Q: The target is a C-type lectin domain-containing protein from Branchiostoma floridae: MYHGICYKAFKTGKTFSDAAAACREDGGTLAMPRHAGTNYFLISLYRKSVSYGGHFWFGLHDQREEGSFEWVDGSALGTYNSWGPGEPSNTGGKEDCVCYYVYWNKWHDYPCDKAFSFICQAFPGLP

The starting minibinder is: QMSSREVAEELLERIKERFEVESIRSESDEYMEEILVELRGGRRINILARKKFVVISVLKPGADIPVNEPRPYNRAEEAYREIIRLLQ

Here is the predicted structure of the unmutated complex.
């Protein structure tokens, strides 16, 4: 739990849409790190839960409108971001989903059909 | 001009020439090439080639935590010099 929100990391690789669906079945959404503190918490959680490097999905994408990143709850990406060098690459609209790359401690965009670990968030007492 | 993947491969060869390499794990797709090099002694180096550049990460012993900030390189020699500096 972090600032009243419960987070859960899943080792099983899933595409962005399948990960989002899994989070909904678990009563939440893909995690939305809107601030640096949450961003660091997610990385720390991933390292404790998955045990080594790689990528994990969180809830940021530009699938609705190319170049307009939004969180999975539909709100726009605000002023905070943690893009790695040269990111988002935005290659022809094919990299429409956002993941962490653990060896960078930074975000990069990637094709939504790749299977990665992921982190869900939920409020206590969700239906 | 060398592609980022060619830069990553040259960088890997320079590392192999200088150090005893315990293992190499490589993965790639249309969007990236990732190479994880484990040196004798346990230090690990991650190399990621993106479209126009290579990023290196020298990992803390026993952890998947980089000791350096990610920076873009388009020349293997410059990335190699930084790896050497970071391993000291």
């Amino acid at each position: 739990m972090y600032h009243g929100i419960c987070y859960k990391a899943f080792k099983t690789g899933k595409t962005f849409s399948d990960a989002a669906a899994a989070c909904r079945e678990d009563g939440g959404t893909l995690a939305m790190p809107r601030h640096a503190g949450t961003n660091y918490f997610l990385i720390s959680l991933y390292r404790k839960s998955v045990s080594y490097g790689g990528h994990f999905w969180f809830g940021l994408h530009d699938q609705r409108e190319e170049g307009s990143f939004e969180w999975v709850d539909g709100s726009a990406l605000g002023t905070y971001n943690s893009w790695g060098p040269g990111e988002p690459s935005n290659t022809g609209g094919k990299e429409d989903c956002v993941c962490y790359y653990v060896y960078w401690n930074k975000w990069h965009d990637y094709p939504c059909d790749k299977a990665f670990s992921f982190i869900c968030q939920a409020f206590p007492g969700l239906p | 001009q060398m592609s980022s993947r060619e830069v990553a491969e040259e960088l890997l060869e320079r590392i192999k020439e200088r150090f005893e390499v315990e293992s190499i794990r490589s993965e790639s797709d249309e969007y990236m090439e990732e190479i994880l090099v484990e040196l004798r002694g346990g230090r690990r180096i991650n190399i990621l080639a993106r479209k126009k550049f290579v990023v290196i990460s020298v990992l803390k012993p026993g952890a998947d935590i980089p000791v350096n900030e990610p920076r873009p390189y388009n020349r293997a020699e410059e990335a190699y010099r930084e790896i050497i500096r970071l391993l000291q």

A: All structures and binding outcomes here are predictions, with no experiments behind them.

Q: What does Phe53→Asn in the binder do to binding?

A: It leaves predicted binding about unchanged. Phe53 rests against the target's Pro85 and Gly86, while the smaller asparagine finds no steady partner, which suggests the ring is dispensable. The starting design stays the best design so far.

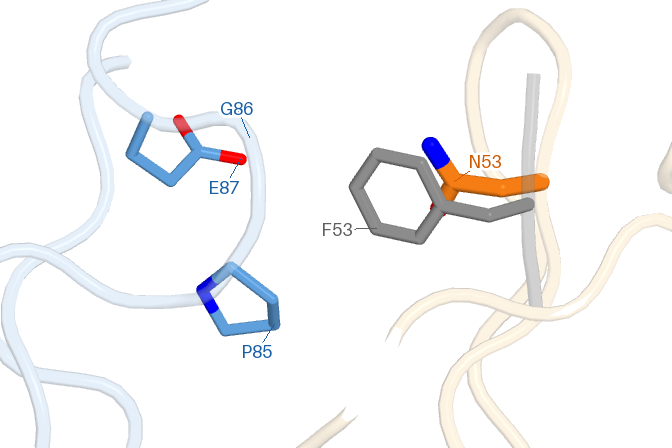
Phe53→Asn near target Pro85, Gly86 and Glu87, with the old side chain gray, the new one orange and target residues blue. In every panel, a dashed line is a polar contact in that particular model; the description keeps to bonds found in a majority of the models.

Q: In which direction do Pro70→Val and Pro72→Glu push binding?

A: Downward, in the prediction. The binder's loop residue Pro70 touches target Pro85, Trp104 and Lys106, but valine reaches only Trp104. Glu72 still meets target Pro85, while binder Phe53 loses its contacts. The prolines may hold this loop in shape, though their effects cannot be separated.

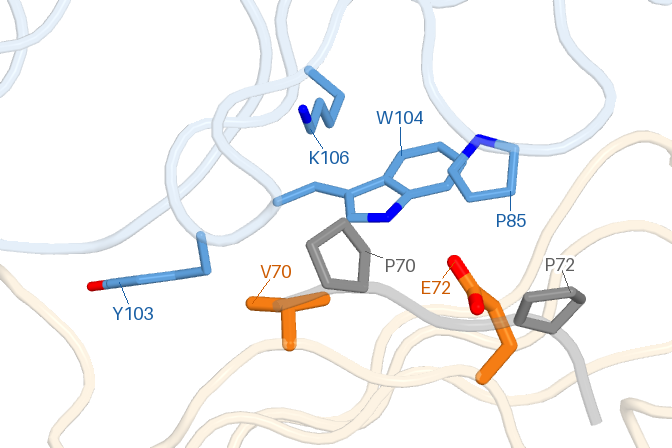
Pro70→Val and Pro72→Glu with target Pro85, Tyr103, Trp104 and Lys106.

Q: Is the effect of Asp64→Glu on affinity positive, negative or null?

A: Negative, as computed. From a binder loop, Asp64 nestles against target Tyr52, Gly53 and Tyr103 and hydrogen-bonds to the Gly53 backbone. Glutamate keeps only the bond from its own backbone to target Arg47. The charge is the same, so the extra length probably spoils the fit.

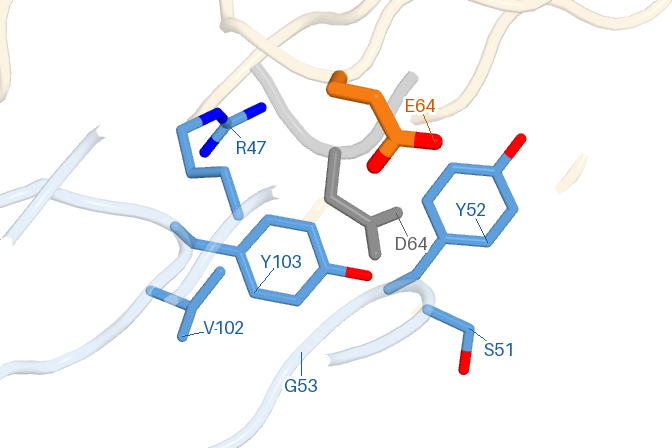
Asp64→Glu with target Arg47, Tyr52, Gly53 and Tyr103.

Q: Explain what Tyr31→Val with Met32→Trp does to binding.

A: The pair greatly impairs predicted binding. The binder's Tyr31 lies across target Lys94, Glu95, Tyr110 and Pro111, and its Met32 meets target His55 and Tyr110. The mutant cannot be placed reliably, so its contacts are unknown. Valine may cover too little surface, or tryptophan may crowd the site.

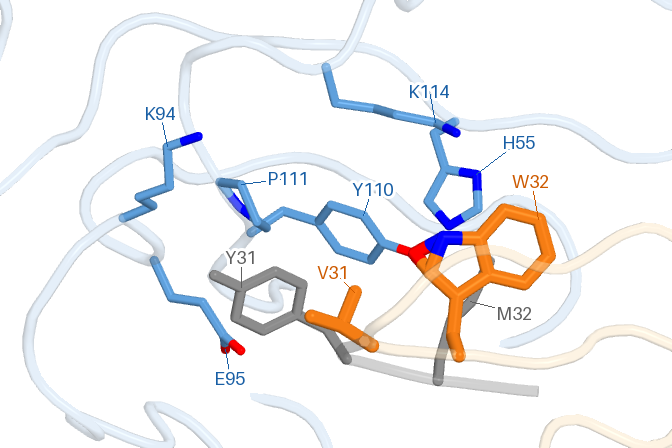
Tyr31→Val and Met32→Trp with target His55, Lys94, Glu95, Tyr110 and Pro111.

Q: Which way do Leu48→Phe and Val55→Ile move binding?

A: Downward, as modelled. On neighboring binder strands, Leu48 and Val55 both touch target Trp104. Phenylalanine keeps target Tyr101 but trades Trp104 for His55, and isoleucine loses target Pro85. Binder Ser57 also loses its hydrogen bond to the target's Tyr103 backbone. The added bulk may shift how the sheet sits.

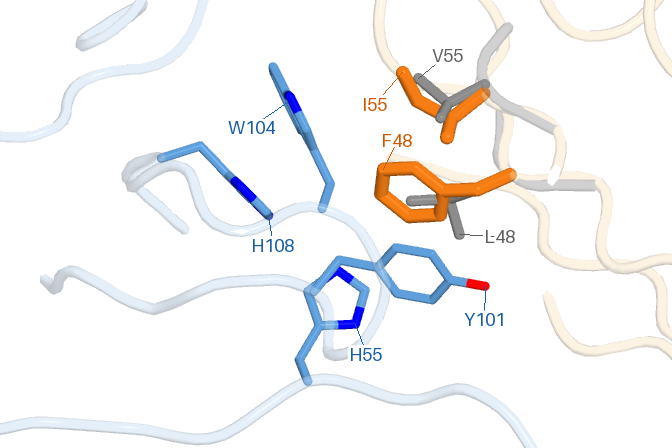
Leu48→Phe and Val55→Ile with target His55, Tyr101, Trp104 and His108, the old binder overlaid on the new pose.

Q: Are Arg25→Asn and Asn46→Leu together positive, negative or null for affinity?

A: Strongly negative, by prediction. Binder Arg25 only grazes target Tyr103, whereas Asn46, on the binder's third strand, leans on that ring and hydrogen-bonds to target Tyr101. No dependable bound arrangement emerges for the mutant. Leucine's inability to make that bond is a plausible cause, though either change could contribute.

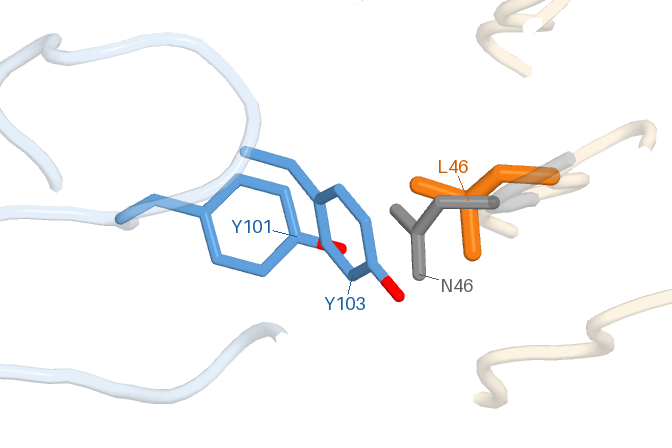
Asn46→Leu with target Tyr101 and Tyr103.

Q: What happens to binding with Glu30→Phe and Arg50→Leu?

A: It is predicted to suffer severely. Binder Glu30 has no steady partner, but Arg50, on the third strand, forms salt bridges with target Glu87, Glu95 and Asp109 and hydrogen-bonds to Ser89 and the Asp109 backbone. The mutant's placement is uncertain. Leucine cannot pair with this acidic cluster, which likely matters, although that change is not isolated.

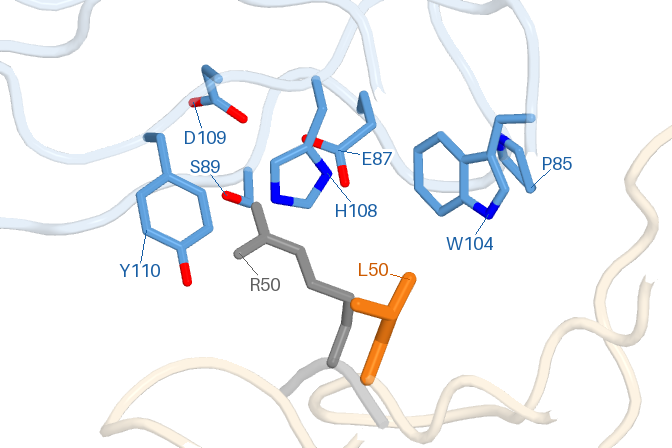
Arg50→Leu with target Glu87, Ser89, Trp104 and Asp109.

Q: In which direction does Glu34→Lys push binding?

A: Downward, in the model. Glu34, on the binder's second strand, hydrogen-bonds to target Tyr101. Lysine still touches that ring but bonds to the target's Gly53 backbone instead, and binder Asp29 loses its salt bridge to target Lys114. A hydrogen-bond acceptor seems the better partner for the tyrosine.

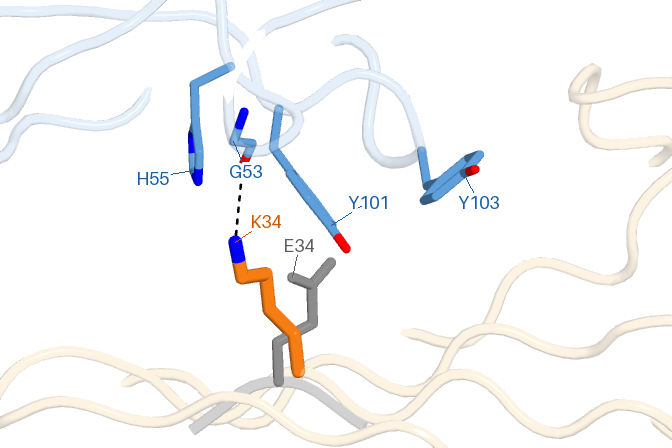
Glu34→Lys with target Gly53, His55, Tyr101 and Tyr103.

Q: Is the effect of Asp64→His with Glu69→Lys positive, negative or null?

A: Negative for predicted affinity. Histidine keeps only target Tyr52, giving up Tyr103 and the hydrogen bonds to Arg47 and Gly53. Binder Glu69 just brushes target Lys106, and its replacement has no lasting contact. Either change may contribute, but the result fits a site shaped for the short aspartate.

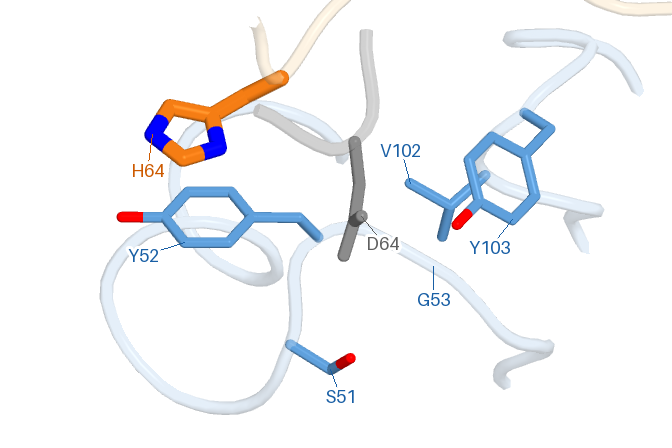
Asp64→His with target Tyr52, Gly53 and Tyr103.

Q: Explain what Phe53→His does to binding.

A: It enhances predicted binding. On the binder's fourth strand, histidine stays against target Gly86 and hydrogen-bonds to the Pro85 backbone, where phenylalanine offers only packing. Since asparagine is also polar but brings no gain, the ring's reach and geometry probably matter. This mutant becomes the best design so far, and His53 is carried forward.

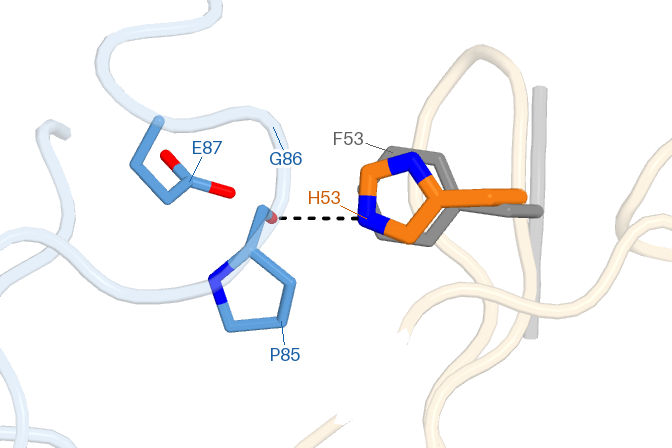
Phe53→His with target Pro85, Gly86 and Glu87.

Q: Which way does Asn46→Asp move binding?

A: Sharply downward, as computed. Asn46 hydrogen-bonds to target Tyr101 and touches Tyr103, while the mutant has no trustworthy placement. Aspartate is nearly the same shape, so the likely trouble is losing the amide's hydrogen-bond donor or putting a negative charge against these tyrosines.

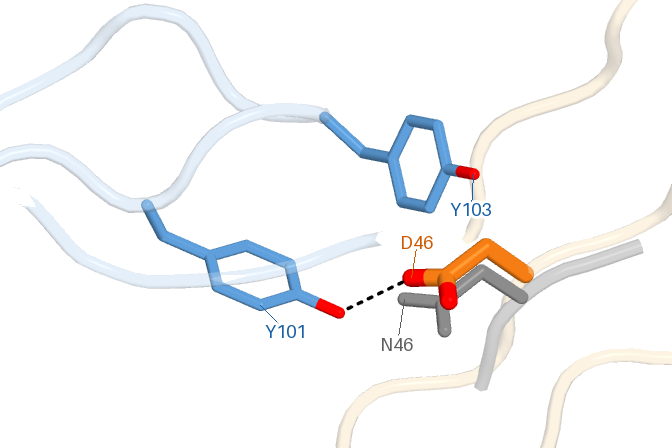
Asn46→Asp with target Tyr101 and Tyr103.

Q: Is Val55→Leu positive, negative or null for affinity?

A: Negative, in the prediction. Leucine meets target Pro85 and Trp104 just as valine does. Binder His53 loses its contact with target Gly86, but other contacts appear elsewhere, so the contacts do not clearly explain the decline.

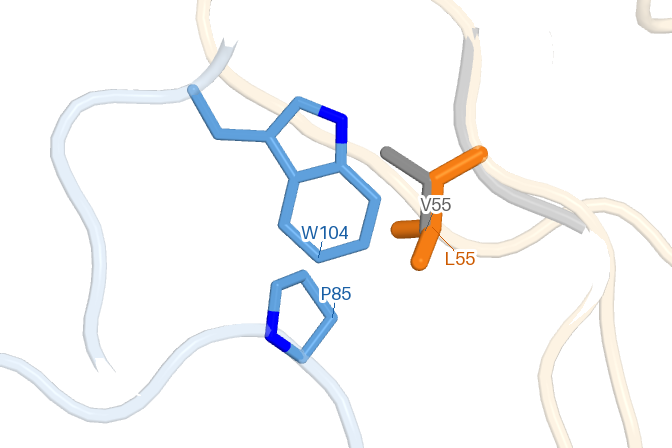
Val55→Leu with target Pro85 and Trp104.

Q: What do Asp29→Arg and Ser57→His do to binding?

A: They are expected to impair it greatly. Binder Asp29 hydrogen-bonds to target Tyr110 and pairs with Lys114, and binder Ser57 bonds to the target's Tyr103 backbone. The mutant yields no reliable complex. Arginine could repel the lysine, and histidine could be too large for serine's place, but neither is tested alone.

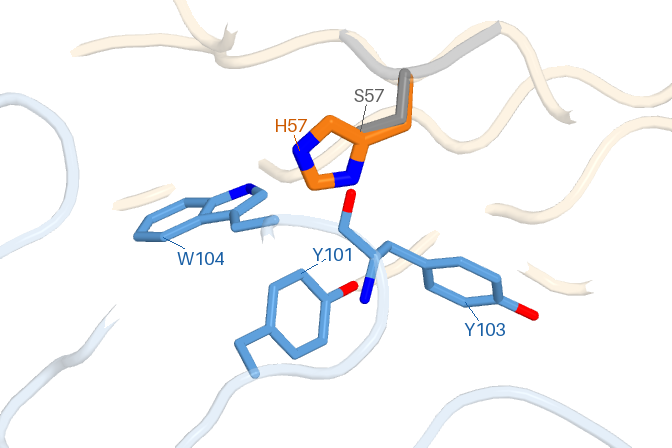
Ser57→His with target Tyr101, Tyr103 and Trp104, the mutant overlaid on the earlier design's pose.

Q: In which direction does Arg44→Phe push binding?

A: Downward, by prediction. Neither side chain at this third-strand position holds a steady contact with the target. Target Tyr103 gains a contact with binder Leu36 and loses one with binder Asp64, so the effect may be indirect, but its cause is unclear.

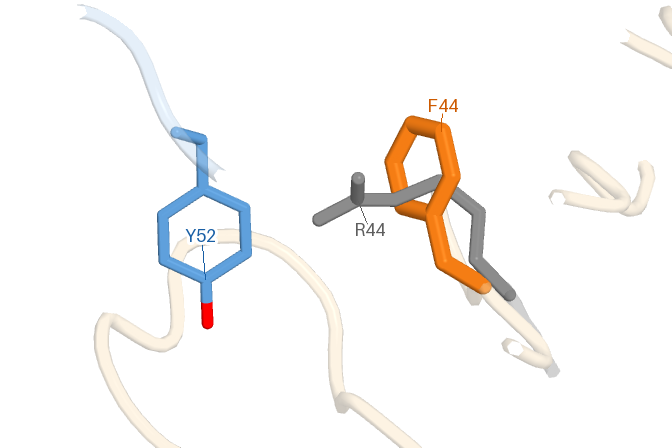
Arg44→Phe with target Tyr52.

Q: Is the effect of Arg25→Lys with Leu36→Phe positive, negative or null?

A: Strongly negative for modelled affinity. The original residues only skim target Tyr52 and Tyr103, respectively, and their replacements find no steady partners. Elsewhere, binder Asn46 loses its hydrogen bond to target Tyr101, and binder Ser57 and Leu59 lose their hold on target Tyr103. Changes at the rim apparently can unsettle the center.

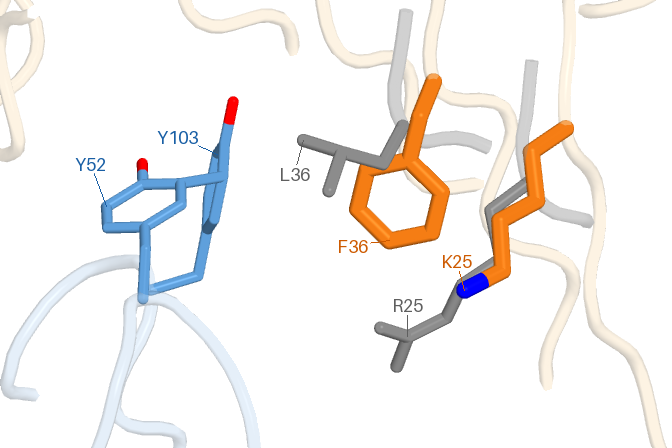
Arg25→Lys and Leu36→Phe with target Tyr52 and Tyr103.

Q: Explain what Leu48→Ala and Val55→Trp do to binding.

A: They leave predicted binding about where it is. Alanine hardly reaches target Tyr101 and Trp104, and tryptophan keeps target Trp104 but loses Pro85. Binder His53 loses its hydrogen bond, while binder Asp29, Met32 and Pro66 gain packing against target Tyr110, Tyr101 and Asn105, respectively. Gains and losses may cancel, and neither change is kept from this mutant.

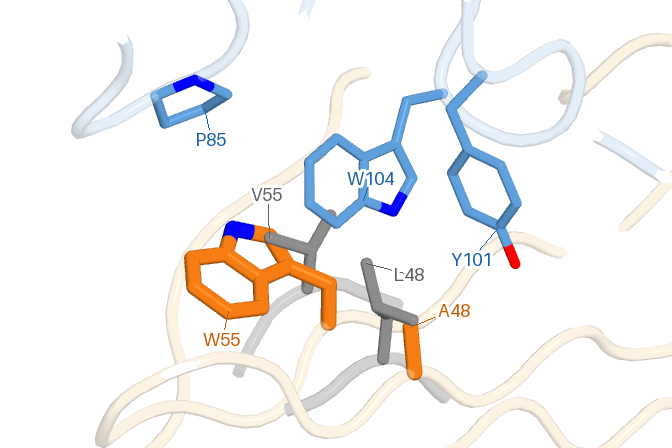
Leu48→Ala and Val55→Trp with target Pro85, Tyr101 and Trp104.

Q: Which way do Arg50→Met and Lys51→Arg move binding?

A: Steeply downward, in the model. Methionine lies against target Glu87 and Trp104 but makes none of Arg50's salt bridges or hydrogen bonds. Binder position 51 has only glancing contacts before and after, so an arginine next door does not appear to replace one that reaches into the acidic cluster.

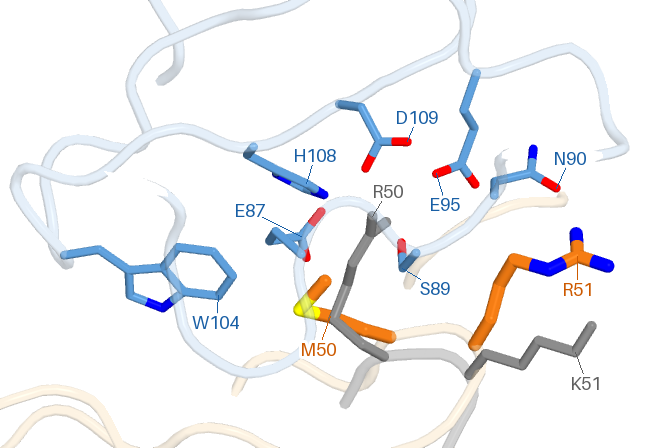
Arg50→Met and Lys51→Arg with target Glu87, Asn90, Glu95, Trp104 and Asp109.

Q: Are Tyr31→Phe and Leu48→Ala together positive, negative or null for affinity?

A: Strongly positive, as predicted. Phenylalanine keeps the tyrosine's contacts with target Thr91, Glu95, Tyr110 and Pro111 and adds Lys94. Alanine stays against target Trp104 but leaves Tyr101, which binder Met32 now touches. Binder Asp64 and Pro66 gain packing against target Gly53 and Asn105, respectively.

Trimming these side chains may let the surfaces settle closer. Neither change can take the credit alone, especially as Leu48→Ala brings no net gain alongside Val55→Trp. Both are kept in the best design so far.

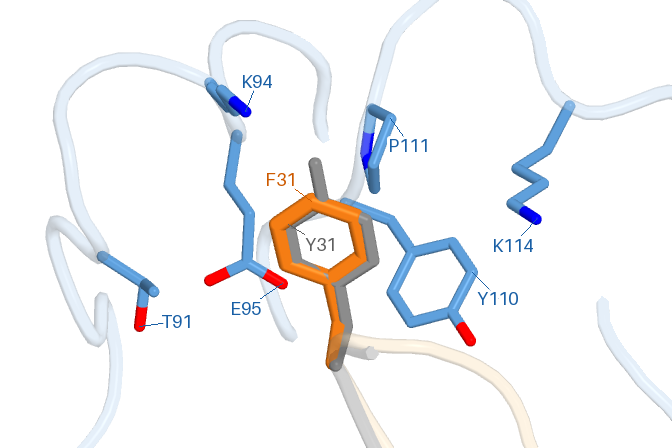
Tyr31→Phe with target Thr91, Lys94, Glu95, Tyr110 and Pro111.

Q: Which design is best overall?

A: The one carrying Tyr31→Phe, Leu48→Ala and Phe53→His. Its interface is modelled with confidence, and its predicted binding is far better than the starting design's.

Its sequence is: QMSSREVAEELLERIKERFEVESIRSESDEFMEEILVELRGGRRINIAARKKHVVISVLKPGADIPVNEPRPYNRAEEAYREIIRLLQ

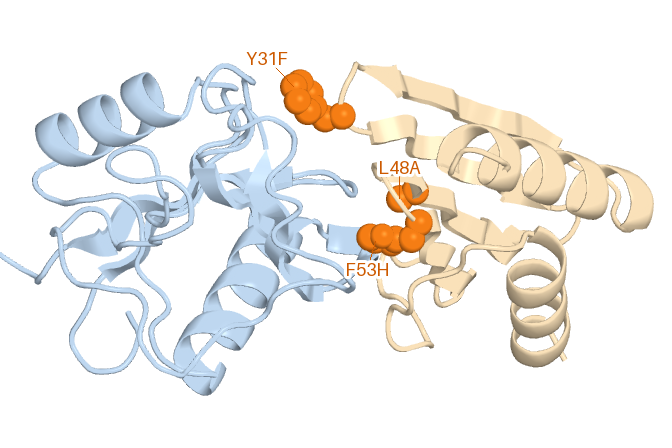
The whole final complex, with the target pale blue, the binder pale orange and the side chains that differ from the start as orange spheres.

Q: What does this target want from a binder?

A: The predictions favor a sheet with precisely placed polar groups. Binder Arg50 answers the target's acidic Glu87, Glu95 and Asp109, and binder Asp29 pairs with target Lys114. Binder Glu34 and the neutral Asn46 hydrogen-bond to target Tyr101. The binder's His53, small Ser57 and short Asp64 bond to the target's backbone at Pro85, Tyr103 and Gly53, respectively.

For packing, they favor binder Phe31 and Met32 against target Tyr110, combined with compact binder residues around target Trp104: Ala48, Val55 and Pro70.

They disfavor a negative charge at binder position 46, lysine at 34, a longer side chain at 64, leucine at 55 and phenylalanine at 44. With less certainty, because the changes come in pairs, they also argue against removing Arg50, the ring at 31 or the prolines at 70 and 72, reversing the charge at 29, and adding bulk at 32, 36, 48 or 57.